# Reading an antibody interface on a Listeria DUF2577 protein

The starting design is an antibody Fv whose VH and VL chains sit against loops, strands and short helices of its target, a DUF2577 family protein from Listeria. All structures and binding changes here are a computational model's predictions, not observations.

Target sequence: MKRQIQQIVMGIMQTSGSADFIPALVVSDTPLRIKIKDNDKLILEDEQLILSETVSEKALASGDSVMLGQLQGGQQFFVIDKIAR

Starting design: VH: DVQLQESGPSLVKPSQTLSLTCSVTGDSVSSGDWSWIRKFPGNRLEYMGYVFQDGKTGYNPSLKSRISITRDTSKNQYYLDLNSVTTEDTATYYCANTSKGYWGQGTLVTVSA VL: DIVLTQSPATLSVTPGNSVSLSCRASQSVGSYLHWYQQKSHESPRLLIKAASQLMSGIPSRFSGSGSGTDFTLSINSVETEDFGMYFCQQYILSPLTFGGGTKLEIK

This is the structural model for those sequences.
Amino acid sequence: MKRQIQQIVMGIMQTSGSADFIPALVVSDTPLRIKIKDNDKLILEDEQLILSETVSEKALASGDSVMLGQLQGGQQFFVIDKIAR
Amino acid sequence: DVQLQESGPSLVKPSQTLSLTCSVTGDSVSSGDWSWIRKFPGNRLEYMGYVFQDGKTGYNPSLKSRISITRDTSKNQYYLDLNSVTTEDTATYYCANTSKGYWGQGTLVTVSA
Amino acid sequence: DIVLTQSPATLSVTPGNSVSLSCRASQSVGSYLHWYQQKSHESPRLLIKAASQLMSGIPSRFSGSGSGTDFTLSINSVETEDFGMYFCQQYILSPLTFGGGTKLEIK
Repeated sequence: MKRQIQQIVMGIMQTSGSADFIPALVVSDTPLRIKIKDNDKLILEDEQLILSETVSEKALASGDSVMLGQLQGGQQFFVIDKIAR
Repeated sequence: DVQLQESGPSLVKPSQTLSLTCSVTGDSVSSGDWSWIRKFPGNRLEYMGYVFQDGKTGYNPSLKSRISITRDTSKNQYYLDLNSVTTEDTATYYCANTSKGYWGQGTLVTVSA
Repeated sequence: DIVLTQSPATLSVTPGNSVSLSCRASQSVGSYLHWYQQKSHESPRLLIKAASQLMSGIPSRFSGSGSGTDFTLSINSVETEDFGMYFCQQYILSPLTFGGGTKLEIK
């Protein structure tokens, strides 16, 4: 009983896709491209990136460090803000 | 000093492929974004597409089935191929790195029988 | 596609006077907007990056302002070398798009 419940919960957790905070680097600003740290092959652009009004007014530049929030479904990332330190 | 120079034919017949070369000096095509932009008669500018430092490309959807942008890092060049051209593709073609503000001088390509 | 509408289409000015050129976006572009100058028989020249950042080598009489959907390029005390075309360009979303341009000409 307990083990079967644990296996069901673990399965739901693995398939639901939890939110995560992911450090990233701006690698291009025209257009904006952001590379997730530790993954040189995963570069995000366009509709994959969601900018708040505050972040969009900052005009992120190549070399900036940012924190991303990965949205459910794994296809879109919210750009939370620049990382000052 | 960074310089971009377009080269290729000035006249192309309809249905052929327009092929242009951008030669870059003073910077590396392996770093940053390298784009093709064209200006139609009447001063309308159209962003055609880019090749990024990792070799990834992005194309204007209006051209996606016809356009190919490639590069040769050993020659420090990148290229435009535009297939199946019509007279509506007559324009001045620029290579550019728009984030750094670099533009070639432009080359007029006329599509005519 | 994000449409950029520049106004006026043509602006006639006497050298020494100041002018403002407008660029309006069909949706917010934040500060992701460039301004270019293109003189006759020349390639575009980047004047202002990111709405307000004056490029190195560009005279200080040029300035940019605005964010979101409304942007202005200002030229204080226009000089004869400033006549030509001015374009805005958004770079927040692909495809990158340009405005239709404003022609600055001698009055």

Numbering is sequential along each chain, not by an antibody scheme. VH Asp33, Tyr50 and Phe52 surround target Arg33, and VH Lys56 pairs with target Glu45. VL meets the target's Asp29–Pro31 loop, Asp46, Leu51 and the stretch from Ser56 to Leu60. Each variant is compared with the template, the best design so far, which changes only where stated.

## Variant 1

What does VH Asp33Leu do to predicted binding?

Prediction: It weakens binding greatly. Asp33 in CDR-H1 forms a salt bridge with target Arg33, which leucine cannot. Losing that pairing may be costly in this template, but the variant's pose is too uncertain to tell.

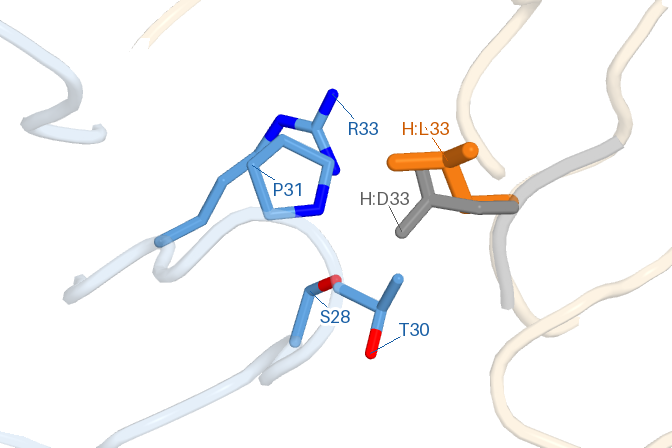
VH Asp33Leu overlaid on the earlier pose near target Ser28, Pro31 and Arg33, with the old side chain gray, the new one orange and target residues blue. These views use one predicted model apiece and draw its polar contacts as dashes; the text follows the consensus of the predictions, so the two can differ.

## Variant 2

How does VH Tyr50Arg fare?

Prediction: It ranks worse. Tyr50 in CDR-H2 lies against target Arg33 and hydrogen-bonds to it and to target Glu45. A positive charge beside Arg33 may be repelled, though no reliable pose emerges.

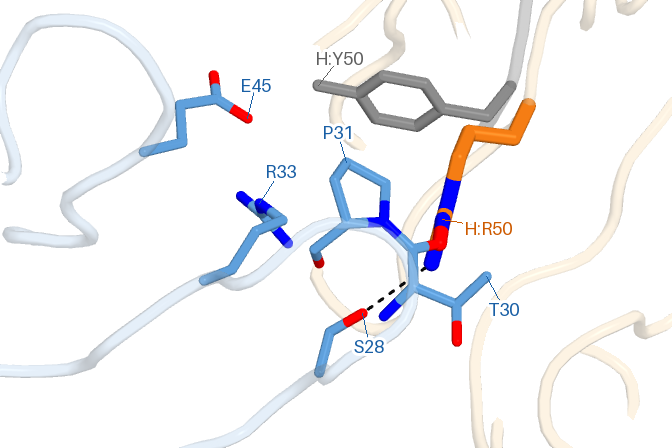
VH Tyr50Arg with target Pro31, Arg33 and Glu45.

## Variant 3

What follows from VH Phe52Tyr + VH Ser99Ile?

Prediction: The pair comes out behind. Phe52 in CDR-H2 covers target Val27, Ser28, Arg33 and Ile43, while Ser99 in CDR-H3 grazes target Asp29 and Thr30. Both mutations add bulk, but the model cannot place the variant with confidence, and neither can be blamed alone.

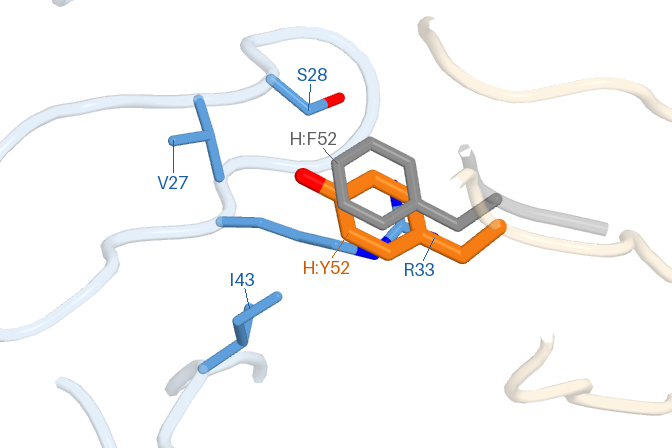
VH Phe52Tyr overlaid on the earlier pose, with target Val27, Ser28, Arg33 and Ile43.

## Variant 4

How does VH Asp33Phe compare?

Prediction: It is far less likely to bind. A large neutral ring replaces the salt-bridge partner of target Arg33. Crowding may compound the lost charge, although the pose is unresolved.

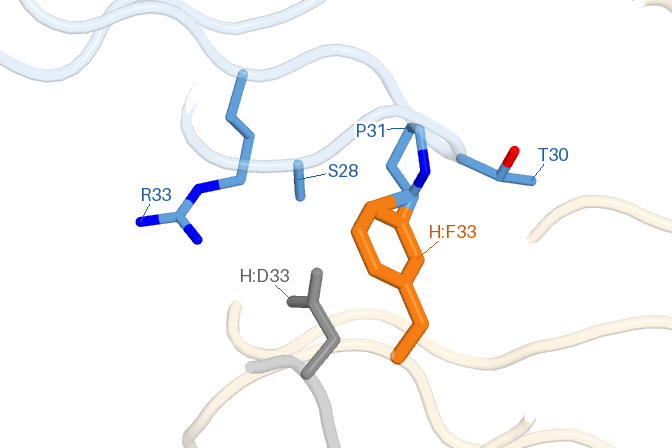
VH Asp33Phe with target Ser28, Pro31 and Arg33.

## Variant 5

Where does VH Asp33Thr + VH Phe52Trp rank?

Prediction: It ranks worse. Threonine gives up the charge facing target Arg33, and tryptophan enlarges the ring over target Val27 and Ile43. With no dependable pose, either could be responsible.

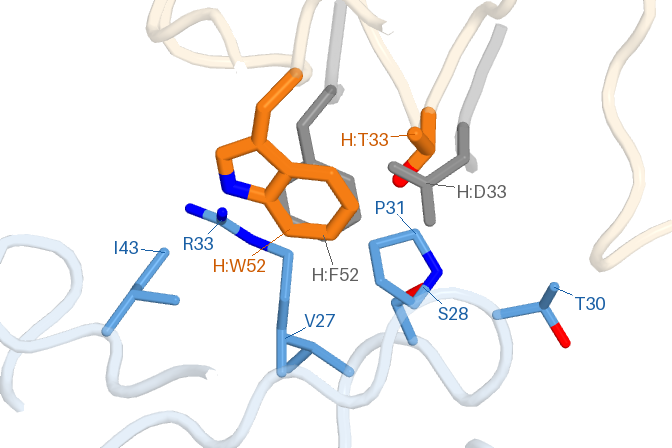
VH Asp33Thr + VH Phe52Trp with target Val27, Arg33 and Ile43.

## Variant 6

What is the effect of VH Gln53Leu?

Prediction: It strengthens binding and becomes the template. Gln53 in CDR-H2 has no lasting target contact, whereas leucine rests on target Ile43, probably burying nonpolar surface. Elsewhere, VL Tyr32 gains a hydrogen bond to the backbone of target Val55, and VL Ser31 stops packing against target Glu57.

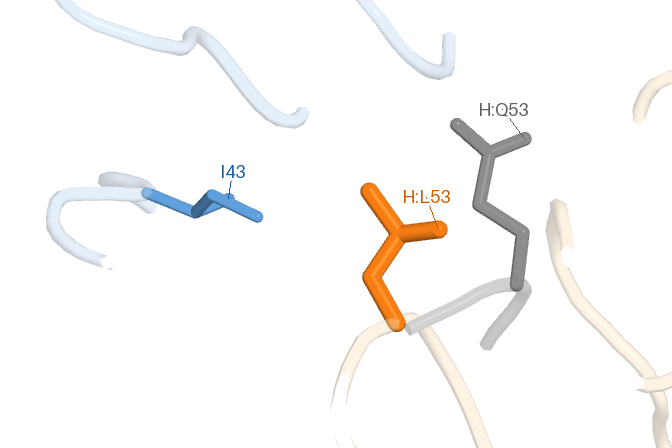
VH Gln53Leu with target Ile43.

## Variant 7

How does VL Tyr91Phe fare?

Prediction: It ranks about level, so tyrosine stays. Either ring at this CDR-L3 position lies against target Asp29 and Thr30, suggesting that the hydroxyl adds little.

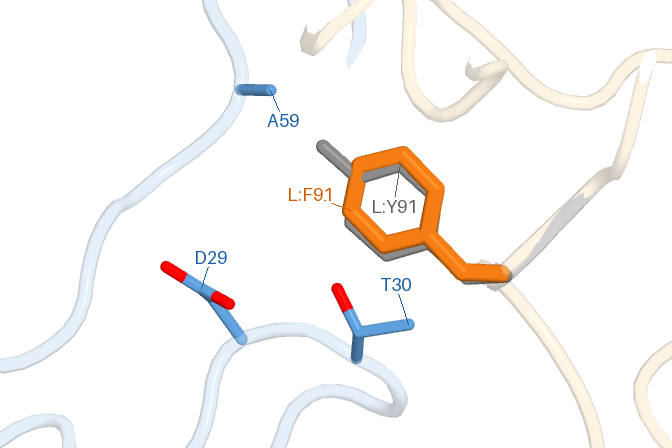
VL Tyr91Phe with target Asp29, Thr30 and Ala59.

## Variant 8

What happens with VH Phe52Ile + VL Ile92Ala?

Prediction: The variant is less likely to bind. VH Ile52 still meets target Arg33 but loses the ring's reach to Val27, Ser28 and Ile43. VL Ala92 in CDR-L3 falls short of target Leu51, which isoleucine contacts. Both smaller side chains give up packing, so either may contribute.

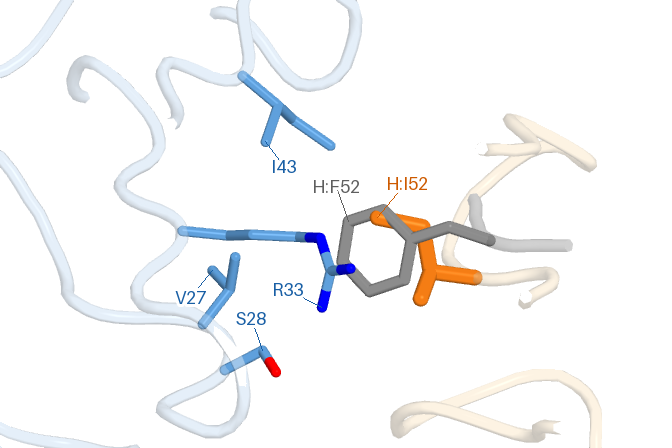
VH Phe52Ile with target Val27, Ser28, Arg33 and Ile43.

## Variant 9

How does VH Thr98Leu + VL Ser94Thr compare?

Prediction: It comes out ahead, and both mutations enter the template. In CDR-H3, leucine settles against target Thr30, which threonine only brushes. In CDR-L3, Thr94 keeps serine's hydrogen bonds to target Asp46 and adds packing against Pro31 and Asp46. A closer fit plausibly explains the gain, but the credit cannot be divided.

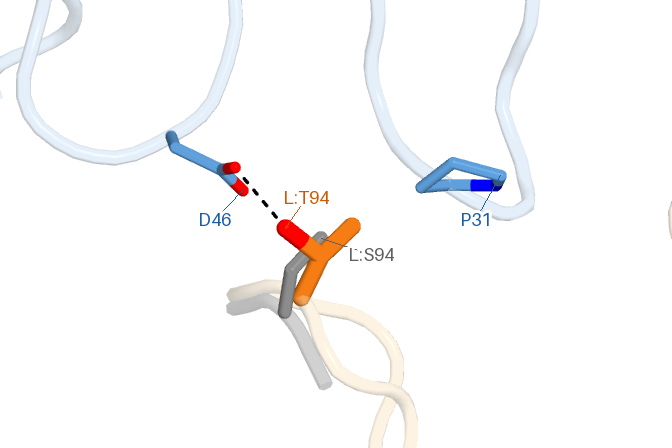
VL Ser94Thr with target Pro31 and Asp46.

## Variant 10

What does VL Tyr32Thr + VL Lys49Arg do?

Prediction: It weakens binding sharply. Tyr32 in CDR-L1 lies against target Leu32, Leu51, Ser56 and Ala59 and hydrogen-bonds to the backbone of Val55 and Leu60. Threonine merely grazes Ser56. Framework Arg49 preserves lysine's salt bridge to target Asp29, so the missing tyrosine is the likelier cause, though it is not isolated here.

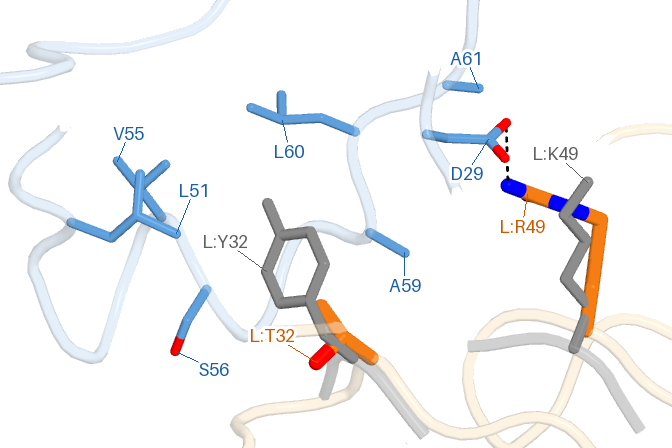
VL Tyr32Thr + VL Lys49Arg with target Asp29, Leu51, Val55, Ser56 and Leu60.

## Variant 11

Where does VH Asp33Phe + VH Phe52Ile land?

Prediction: It lands far behind. In this template, Asp33 hydrogen-bonds to target Ser28 as well as pairing with Arg33. Phenylalanine can do neither, and isoleucine removes the neighbouring ring. The pose is unreliable, but the result echoes Asp33Phe alone.

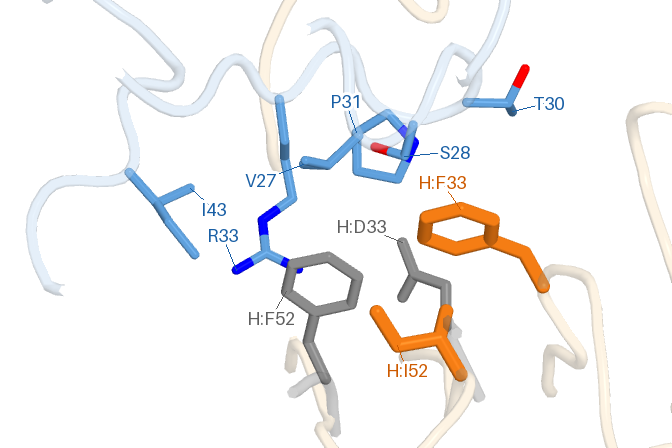
VH Asp33Phe + VH Phe52Ile with target Val27, Ser28, Arg33 and Ile43.

## Variant 12

How does VH Asp33Glu + VL His34Gln fare?

Prediction: It ranks worse. Glutamate retains the bonds to target Ser28 and Arg33, but glutamine in CDR-L1 loses histidine's hydrogen bond to target Thr30. VL Lys49 gains a bond to Thr30, while VL Tyr32 loses its bond to target Val55. The lost bonds may matter, though the longer acid could also fit less comfortably.

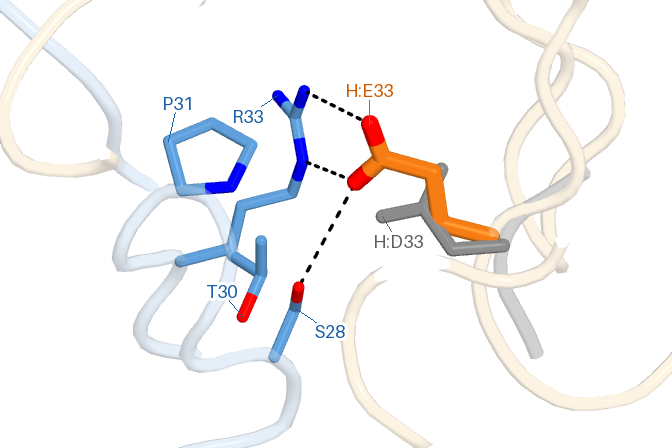
VH Asp33Glu with target Ser28, Pro31 and Arg33.

## Variant 13

What is the effect of VL Tyr32Val?

Prediction: The variant is much less likely to bind. Valine contacts only target Ser56, giving up tyrosine's broad packing and its hydrogen bonds to the target backbone. Neighbouring VL Ser31 also loses its backbone-to-backbone bond with Ser56. This single mutation supports the inference that the site needs tyrosine's reach.

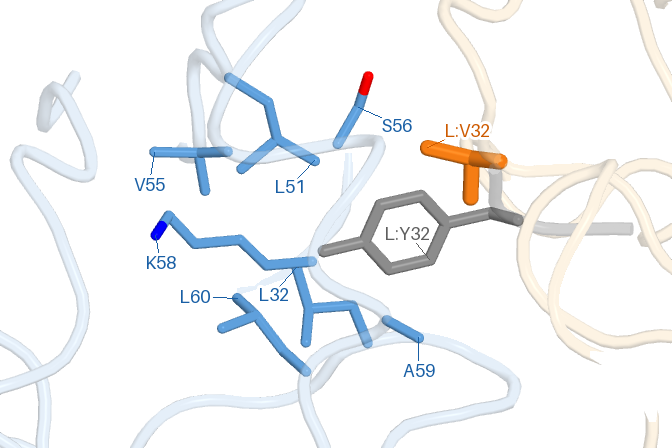
VL Tyr32Val with target Leu51, Val55, Ser56, Ala59 and Leu60.

## Variant 14

How does VH Asp33Leu + VL Ser31Ala compare?

Prediction: It ranks better and becomes the template. VH Leu33 trades the bonds to target Ser28 and Arg33 for packing against Ser28 and Pro31. VL Ala31 in CDR-L1 keeps the backbone bond to target Ser56 and leans on Glu57 instead of hydrogen-bonding to its backbone. VH Tyr50 now engages target Pro31 and hydrogen-bonds to Arg33, while it and VH Lys56 let go of target Glu45.

Asp33Leu alone ranked far worse in the starting design. Ala31 or the mutations adopted since may explain the reversal, but no variant separates them. The Arg33 salt bridge appears dispensable in this setting.

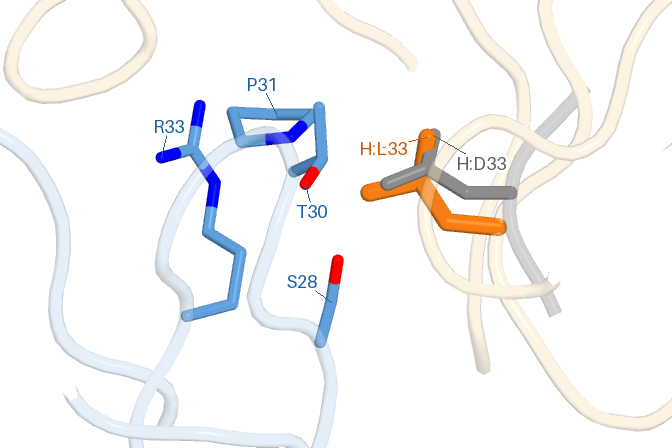
VH Asp33Leu with target Ser28, Thr30, Pro31 and Arg33.

## Variant 15

What follows from VL Ile92Phe?

Prediction: Binding weakens greatly. Isoleucine nestles against target Leu51, whereas the ring makes only glancing contact with Leu51 and Asp46. VH Ser99 and VL Tyr32 also lose hydrogen bonds to the target, suggesting that the poor fit disturbs both chains.

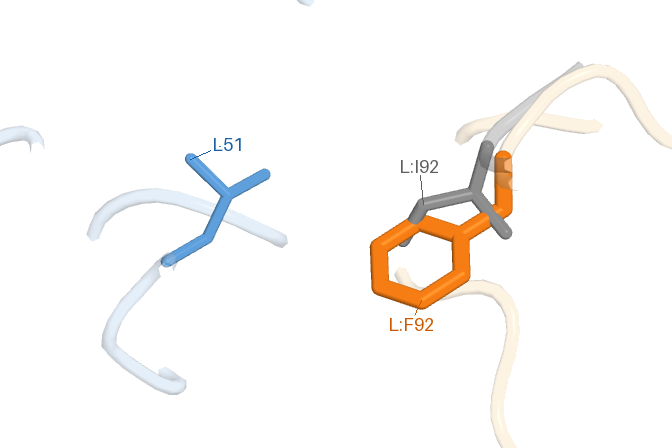
VL Ile92Phe with target Leu51.

## Variant 16

Where does VH Ser99His rank?

Prediction: It comes out far behind. In this template, Ser99 hydrogen-bonds to target Ser28 and Asp29 and to the backbone of Asp29 and Thr30. Histidine simply rests against Asp29, probably too bulky to take the small hydroxyl's place. VH Lys56 regains its salt bridge to target Glu45, without rescuing the variant.

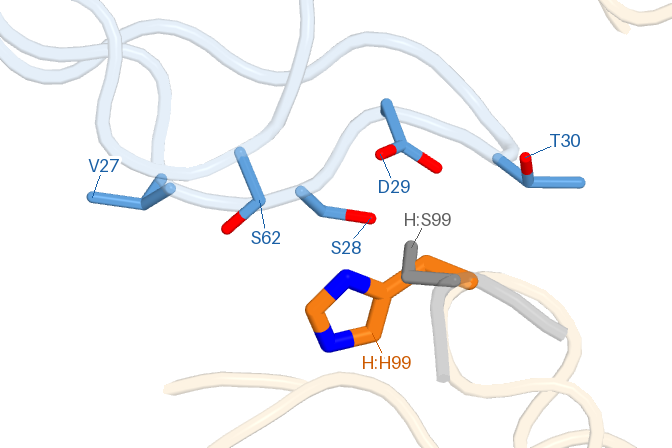
VH Ser99His with target Ser28, Asp29 and Thr30.

## Variant 17

How does VL Leu93Phe fare?

Prediction: It is less likely to bind. Leu93 in CDR-L3 lies against target Asp46, while phenylalanine finds no stable contact. A nonpolar ring may suit this acidic spot poorly, even though the salt bridge from VH Lys56 to target Glu45 returns.

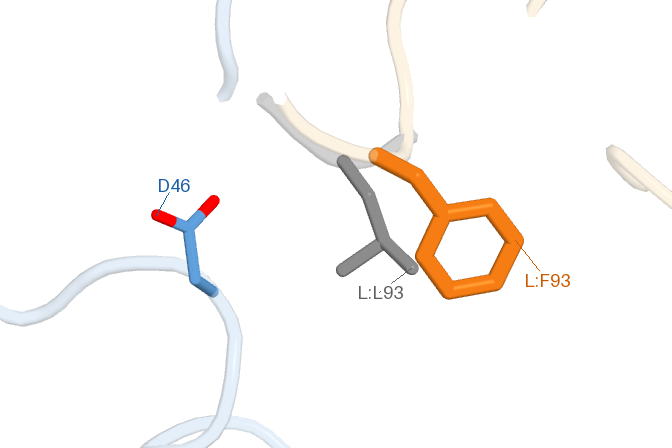
VL Leu93Phe with target Asp46.

## Variant 18

What does VL Leu93Lys do?

Prediction: It strengthens binding and becomes the template. Lysine only skims target Asp46, where leucine packs, so direct contacts do not explain the gain. Longer-range attraction to target Asp46 and Glu47 is plausible. VH Lys56 again pairs with target Glu45, but it also does so in variants that rank worse.

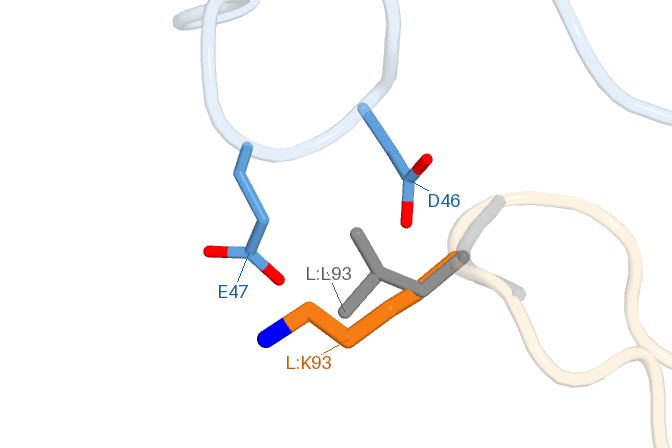
VL Leu93Lys with target Asp46 and Glu47.

## The best design and what the target wants

Variant 18 is the best overall, ranking far better than the start with a confidently predicted interface. It carries VH Asp33Leu + Gln53Leu + Thr98Leu and VL Ser31Ala + Leu93Lys + Ser94Thr.

Final design: VH: DVQLQESGPSLVKPSQTLSLTCSVTGDSVSSGLWSWIRKFPGNRLEYMGYVFLDGKTGYNPSLKSRISITRDTSKNQYYLDLNSVTTEDTATYYCANLSKGYWGQGTLVTVSA VL: DIVLTQSPATLSVTPGNSVSLSCRASQSVGAYLHWYQQKSHESPRLLIKAASQLMSGIPSRFSGSGSGTDFTLSINSVETEDFGMYFCQQYIKTPLTFGGGTKLEIK

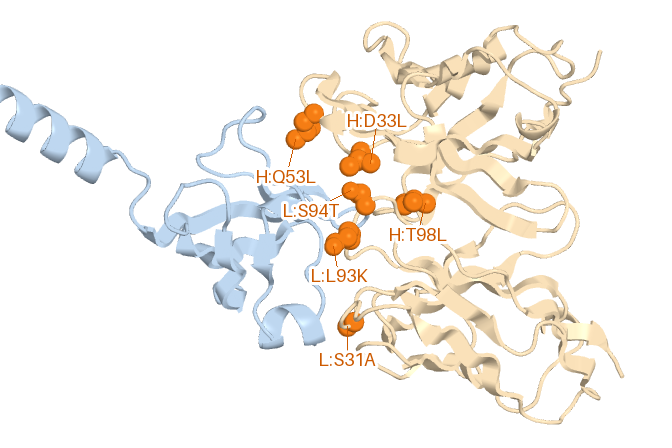
The whole final complex, with the target pale blue, the binder pale orange and side chains that differ from the start as orange spheres.

The predictions favor a close fit around the target's Ser28–Pro31 loop, with a small hydroxyl at VH 99 and an aromatic ring at VL 91. On the target's Leu51 and Val55–Leu60 surface, they favor tyrosine at VL 32 and a branched aliphatic side chain at VL 92. Around target Arg33 and Ile43, they favor keeping VH Tyr50 and Phe52 and adding leucine at VH 53.

The best design faces the target's acids with lysines, VL 49 at Asp29, VH 56 at Glu45 and VL 93 near Asp46. Its VH Leu33, VH Leu98, VL Ala31 and VL Thr94 are supported only in combination, and Leu33 depends on its setting. The predictions argue against shrinking VL Tyr32, putting arginine at VH 50, or placing bulky rings at VH 33, VH 99, VL 92 or VL 93.